Side-chain swaps in a minibinder against 5-hydroxyisourate hydrolase

The starting design was a 68-residue minibinder whose three helices and C-terminal tail lay across strands and neighbouring loops of its target, 5-hydroxyisourate hydrolase. All structures and effects on binding were computed, not measured.

Target sequence: MSRSHITTHVLDTGTGRPAVGVSARLDRQTPDGWQEVAEGTTDDDGRITSLGPEALEAGTYRIDFETGSYFAAANTETFFPSVSLIFELTDPAQHYHVPLLISPFAYSTYRGS

Starting design: SLFEAQFEALMATLPGQSKVFAPNYRKRKRERGELKEEEEGSEEGKEEIMREFRAMVRRFFEDDMLNQ

This is the structural model for those sequences.
């Protein structure tokens, strides 16, 4: 099963369930700003496994998660209208997995495998 | 181990999130008829909730660190 070079996984720690239906946009940094690479939405397991191409160039990337809309759909107030994670893809031979744990007033992230 | 140290470091970032988990967990158990009134607020009940929160985060963390 093929997967994109960058993947993500979102957990709603308040409910203890995957965060299903979270929209995200992947951008790559250029001299002129940010250029959109892809869009995706978390599946029933809270994953986006098709977020752009299978092979990307080294560079600085940003994932913007529409977490505000996710919580709004659940009638849940949140401090964060969205979450933006900026990270470096330095070795194109490696996979880059970027998980996100969310709740209405806090979030955490780390690099997965 | 490094894996365990990284997991504990992640857990250290989550106290605010665990506070949201607990009432939601109790609400779901109550709605399913699985939470007795005498258990609500007990030390045993609080310990169960924290075990479940920790286990849930650990499963997520393991999945992302070992399977991707």
């Amino acid at each position: 099963m093929s997967r994109s070079h960058i993947t993500t996984h979102v957990l709603d720690t308040g409910t203890g369930r995957p965060a299903v239906g979270v929209s995200a946009r992947l951008d790559r940094q250029t001299p002129d700003g940010w250029q959109e690479v892809a869009e995706g939405t978390t599946d029933d397991d809270g994953r986006i496994t098709s977020l752009g191409p299978e092979a990307l160039e080294a560079g600085t990337y940003r994932i913007d998660f529409e977490t505000g809309s996710y919580f709004a759909a659940a009638n849940t107030e949140t401090f964060f209208p969205s979450v933006s994670l900026i990270f470096e893809l330095t070795d194109p031979a490696q996979h880059y997995h970027v998980p996100l744990l969310i709740s209405p007033f806090a979030y955490s992230t780390y690099r997965g495998s | 181990s490094l894996f365990e140290a990284q997991f504990e470091a992640l857990m250290a970032t989550l106290p605010g999130q665990s506070k949201v988990f607990a009432p939601n967990y109790r609400k779901r158990k109550r709605e399913r008829g699985e939470l007795k009134e005498e258990e609500e607020g007990s030390e045993e009940g609080k310990e169960e909730i924290m075990r479940e929160f920790r286990a849930m985060v650990r499963r997520f963390f393991e999945d992302d660190m070992l399977n991707q």

From the binder's first helix and the loop after it, L10 and L14 rested against target L101. Along the second helix, Q17, V20, F21, N24 and R28 followed the target's T13 to G16 stretch. The third helix set F60 among target H9, V10, L11, P99, L101 and Y110, and in the tail D64 hydrogen-bonded to target H9, H97 and Y110. Each swap was made in the binder, on the running best at the time.

The first design, D64N, was a better predicted binder and became the running best. Asparagine kept the hydrogen bonds to target H9 and H97 and the contact with P99, while giving up those with Y110. Since the two side chains are nearly the same size, this site probably suited a neutral amide better than a carboxylate, which is costly to remove from water.

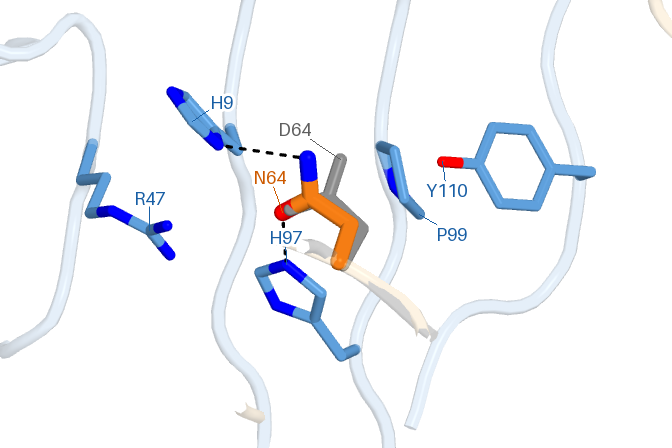
D64N, with the old side chain in gray, the new one in orange, and target H9, R47, H97, P99 and Y110 in blue. In every panel, a dashed line is a polar contact in that particular model; the discussion ignores those that don't recur across predictions.

F60I, in the third helix, gave a far poorer predicted binder. Isoleucine still met target L11 and L101 but no longer reached H9 or P99, and binder L14 and M56 also lost hydrophobic contacts. A short, branched side chain apparently could not span the patch that the ring had covered.

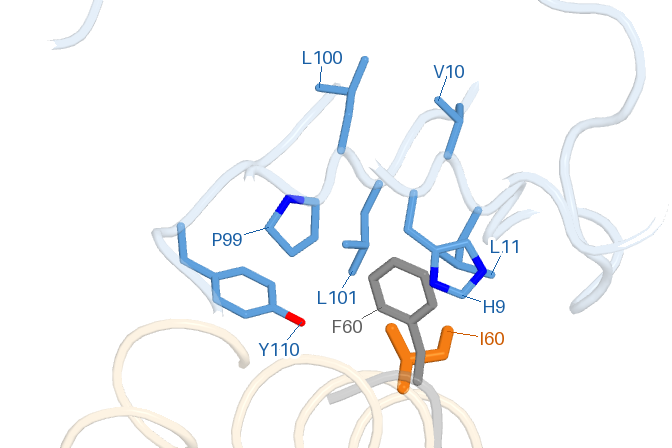
F60I among target H9, L11, P99 and L101.

With V57L, a turn earlier in that helix, the design was a poorer predicted binder. Valine had only grazed target L101, and leucine brushed L11 and T13 as well without settling against any of them. Binder L14 lost its contact with L101, so the extra bulk may have disturbed the neighbouring packing.

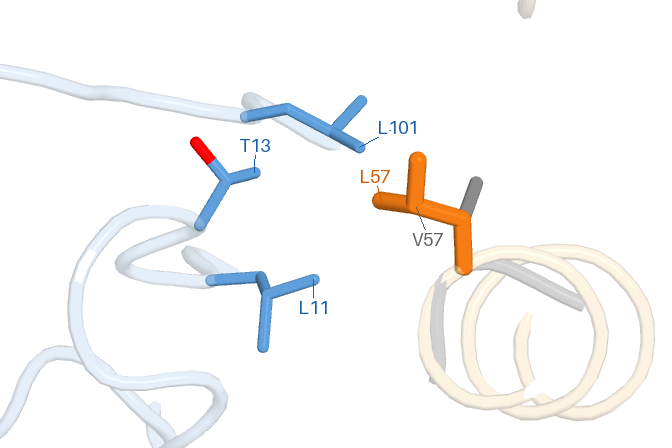
V57L near target L11, T13 and L101.

Predicted binding was far poorer after F60M. Methionine reached the same target residues as phenylalanine, H9, L11, P99 and L101, so its own contacts did not explain the drop. The tail rearranged and lost backbone hydrogen bonds with target S113. A flexible chain may also have filled the site less snugly than a flat ring.

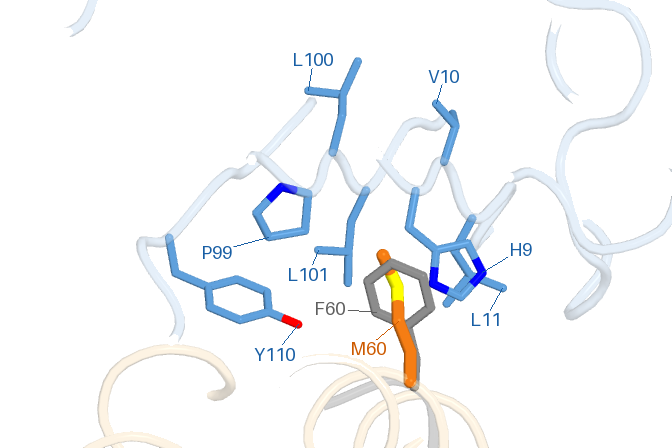
F60M with target H9, L11, P99 and L101 around it.

The V57W swap produced a far poorer predicted binder. Where valine had sat at the edge of target L101, the tryptophan design could not be placed reliably on the target, leaving no trustworthy contacts to compare. Too little room for the large indole was a plausible cause.

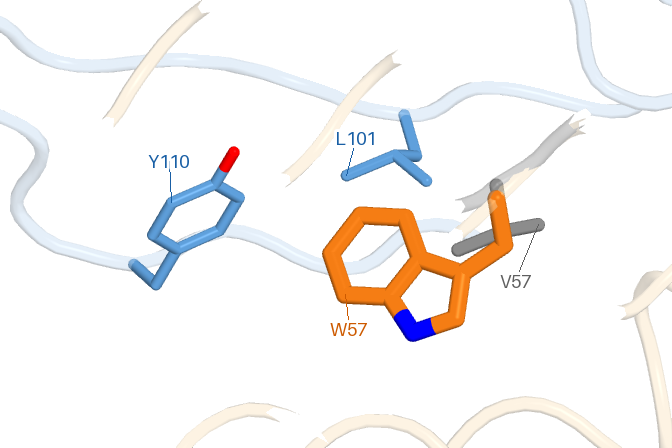
V57W beside target L101 and Y110.

F60L also made the design a far poorer predicted binder. Leucine retained target H9, L11 and L101 and added a backbone hydrogen bond to Y110, but lost P99. Taken with isoleucine and methionine, this suggested that hydrophobicity alone was not enough at position 60.

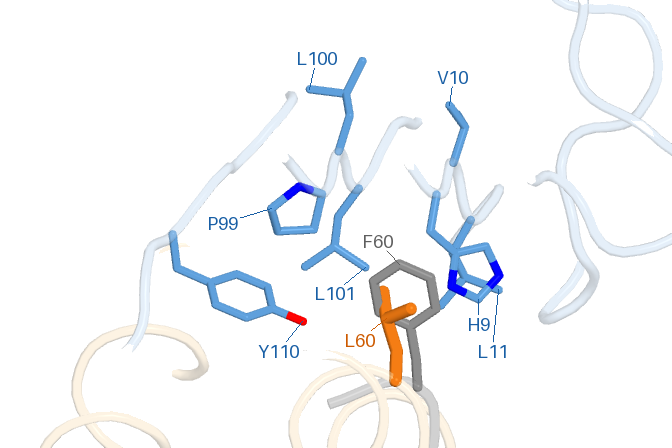
F60L facing target H9, L11, P99, L101 and Y110.

In the second helix, F21L yielded a poorer predicted binder. The ring had lain against target G16, whereas leucine only skimmed target T13 and S103. Binder Q17 lost its hydrogen bond to target T13, and L14 came away from L101. Glycine leaves the backbone exposed, a surface that a flat ring probably covered better.

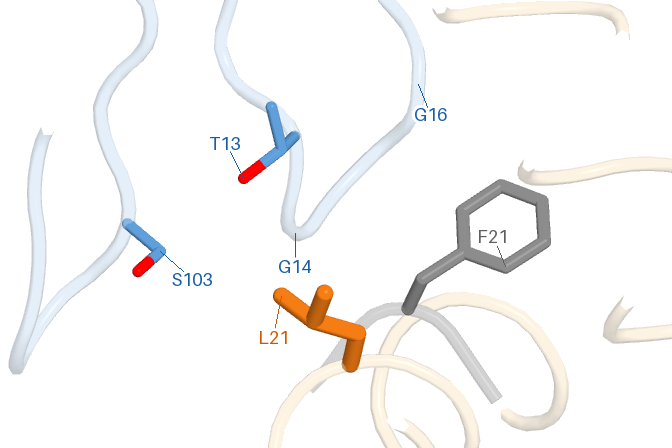
F21L next to target T13, G14, G16 and S103.

The design carrying F60Q was a far poorer predicted binder. Of the ring's partners on the target, glutamine kept only L11, and new contacts from binder F53 and N64 did not compensate. A polar amide was probably ill suited to this largely nonpolar patch.

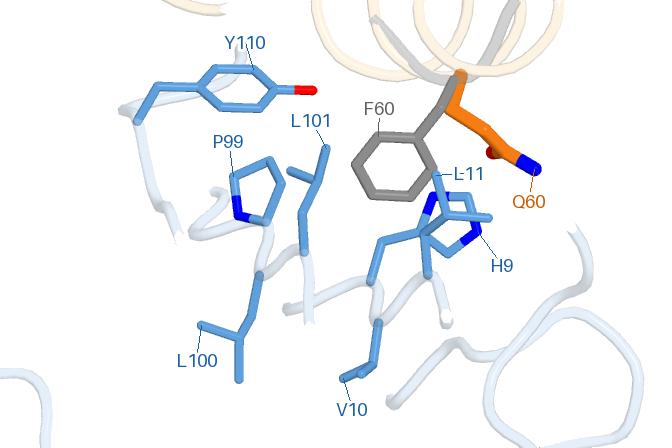
F60Q amid target H9, L11, P99 and L101.

M65K, in the tail, gave a better predicted binder and joined D64N in the running best. Methionine had leaned on target Y110 and G112. Lysine gave up that packing and took over from N64 a backbone-to-backbone hydrogen bond with target S113. Around it, binder N64 gained a backbone hydrogen bond to Y110, L66 settled against that same tyrosine, and N67 paired with the backbone of target R111. No salt bridge to the lysine appeared, so the gain seemed to come from reseating the tail.

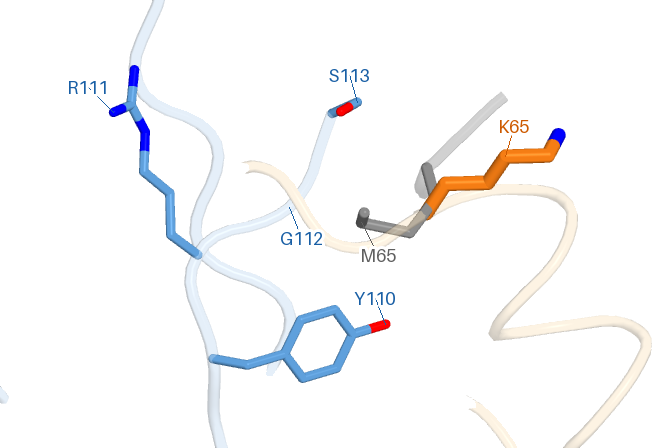
M65K alongside target Y110, R111, G112 and S113.

Next came L10D in the first helix, a far poorer predicted binder than the new running best. Leucine had bridged target L101 and Y110, while aspartate found no stable partner. The hydrogen bonds from binder T13 to target S108 and from binder Q17 to target T13 also disappeared. Putting a charge on a hydrophobic face probably shifted the whole binder.

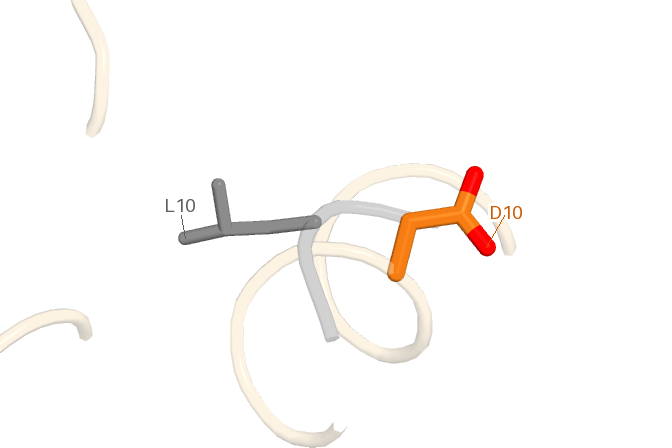
L10D, with the old binder laid onto the new pose and no target residue close enough to draw.

R28Q left predicted binding about the same. In the second helix, glutamine preserved arginine's hydrogen bond to the backbone of target T15 and removed a positive charge close to target R17. That repulsion had apparently cost little, and the running best kept arginine.

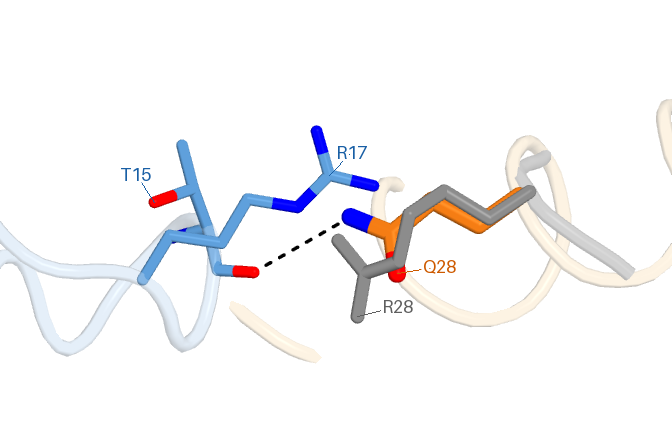
R28Q near target T15 and R17.

V57F resulted in a far poorer predicted binder. Unlike valine, phenylalanine pressed against target T13 and L101, but the binder's own T13 lost its hydrogen bond to target S108. As with leucine and tryptophan, added bulk here probably interfered with the seating of the helices, even though it brought more direct contact.

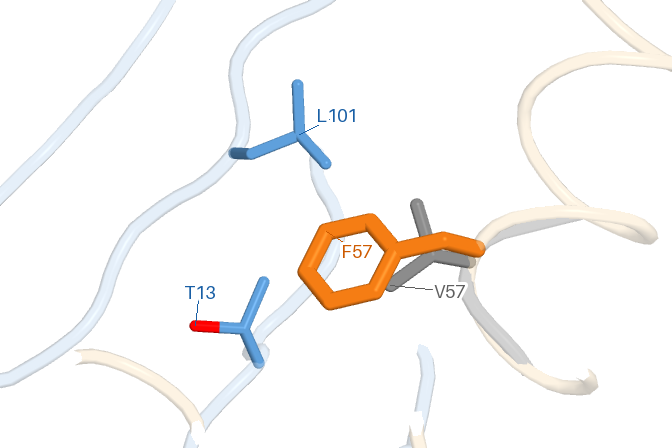
V57F beside target T13 and L101.

In the loop after the first helix, L14F made for a poorer predicted binder. The ring kept leucine's contact with target L101 and extended to target T13 and S108. Binder Q17, however, lost its hold on target T13 and S103, including its hydrogen bond. The larger residue seemed to gain ground at its neighbour's expense.

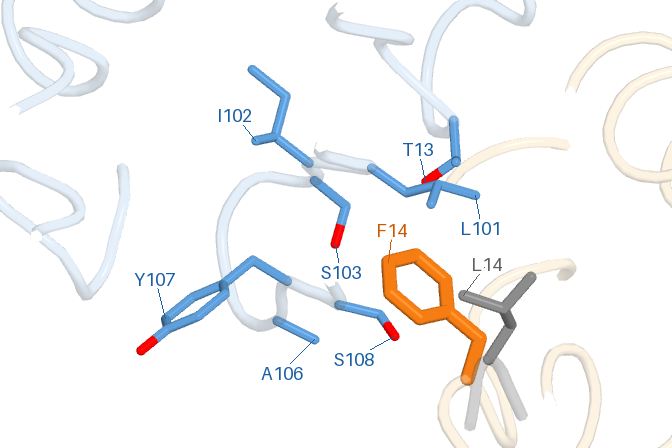
L14F among target T13, L101, S103 and S108.

With R28L, the design was neither a clearly better nor a clearly poorer predicted binder, and the swap was not kept. Leucine lost the hydrogen bond to the target T15 backbone and made only glancing contact with R17. Neither that bond nor the charge appeared to matter much here.

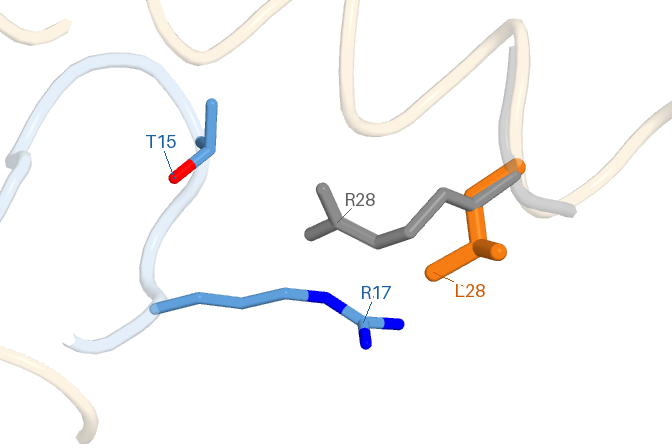
R28L next to target T15 and R17.

Back in the tail, N64W gave a far poorer predicted binder. Tryptophan spread over target H97, P99, Y110, R111 and G112 and bonded to the H97 backbone, but lost asparagine's hydrogen bond to H9. Binder K65 let go of target S113, and L66 left Y110. The indole probably displaced the tail arrangement that had come with M65K.

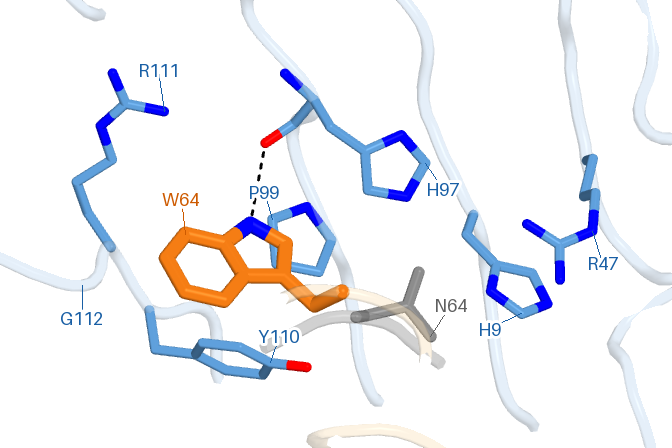
N64W with target H9, H97, P99, Y110, R111 and G112.

Predicted binding was essentially unchanged by L66Y, so leucine stayed. Tyrosine lay against target Y110 just as leucine had, while binder N64 lost its packing against target H97. Either side chain seemed able to cover Y110, with no evident benefit from the ring.

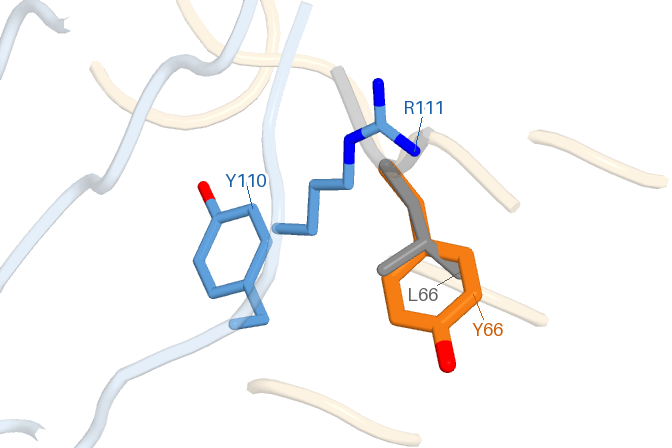
L66Y beside target Y110 and R111.

F60Q, repeated now that the running best included M65K, was again a far poorer predicted binder. This time no dependable binding arrangement emerged, so new contacts could not be read. The reseated tail evidently did not make up for removing the ring from target H9, L11, P99 and L101.

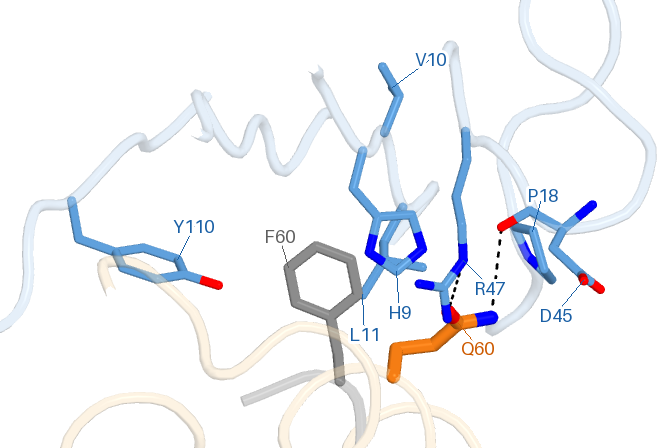
F60Q with target H9, V10, L11, P18, D45, R47 and Y110.

The best design overall carried D64N and M65K. It was a far better predicted binder than the start, and its interface was modelled with confidence.

Final design: SLFEAQFEALMATLPGQSKVFAPNYRKRKRERGELKEEEEGSEEGKEEIMREFRAMVRRFFEDNKLNQ

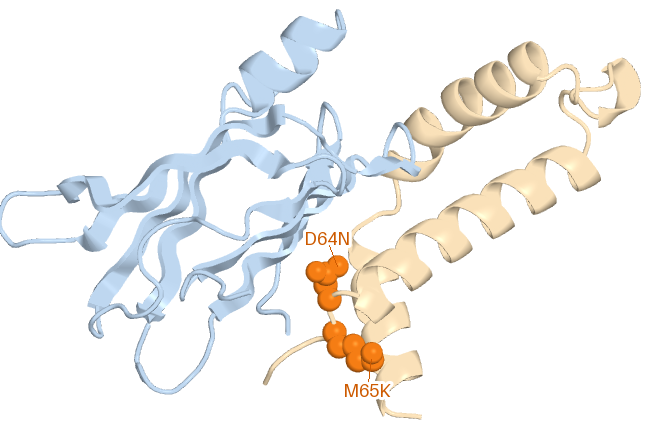
The final complex, with the target in pale blue, the binder in pale orange, and the D64N and M65K side chains as orange spheres.

Against this target, the predictions favored a hydrophobic centre built on binder F60, spanning target H9, L11, P99 and L101, with binder L10 covering L101 and Y110. Every replacement tried at 60, whether aliphatic or polar, was very costly, as was aspartate at 10. Around that centre, fit appeared to count for more than size. Position 21 did better with phenylalanine over target G16, position 14 with leucine that left room for binder Q17, and position 57 with valine than with any larger residue tried.

The predicted gains came in the tail, from a small neutral amide at 64 bonding to target H9 and H97, and from lysine at 65, with the binder's backbone running along target R111 to S113. Positions 28 and 66 tolerated the swaps tried but offered no improvement. The predictions argued against adding bulk at 14, 57 or 64, where the extra contact a larger side chain made came with losses among its neighbours.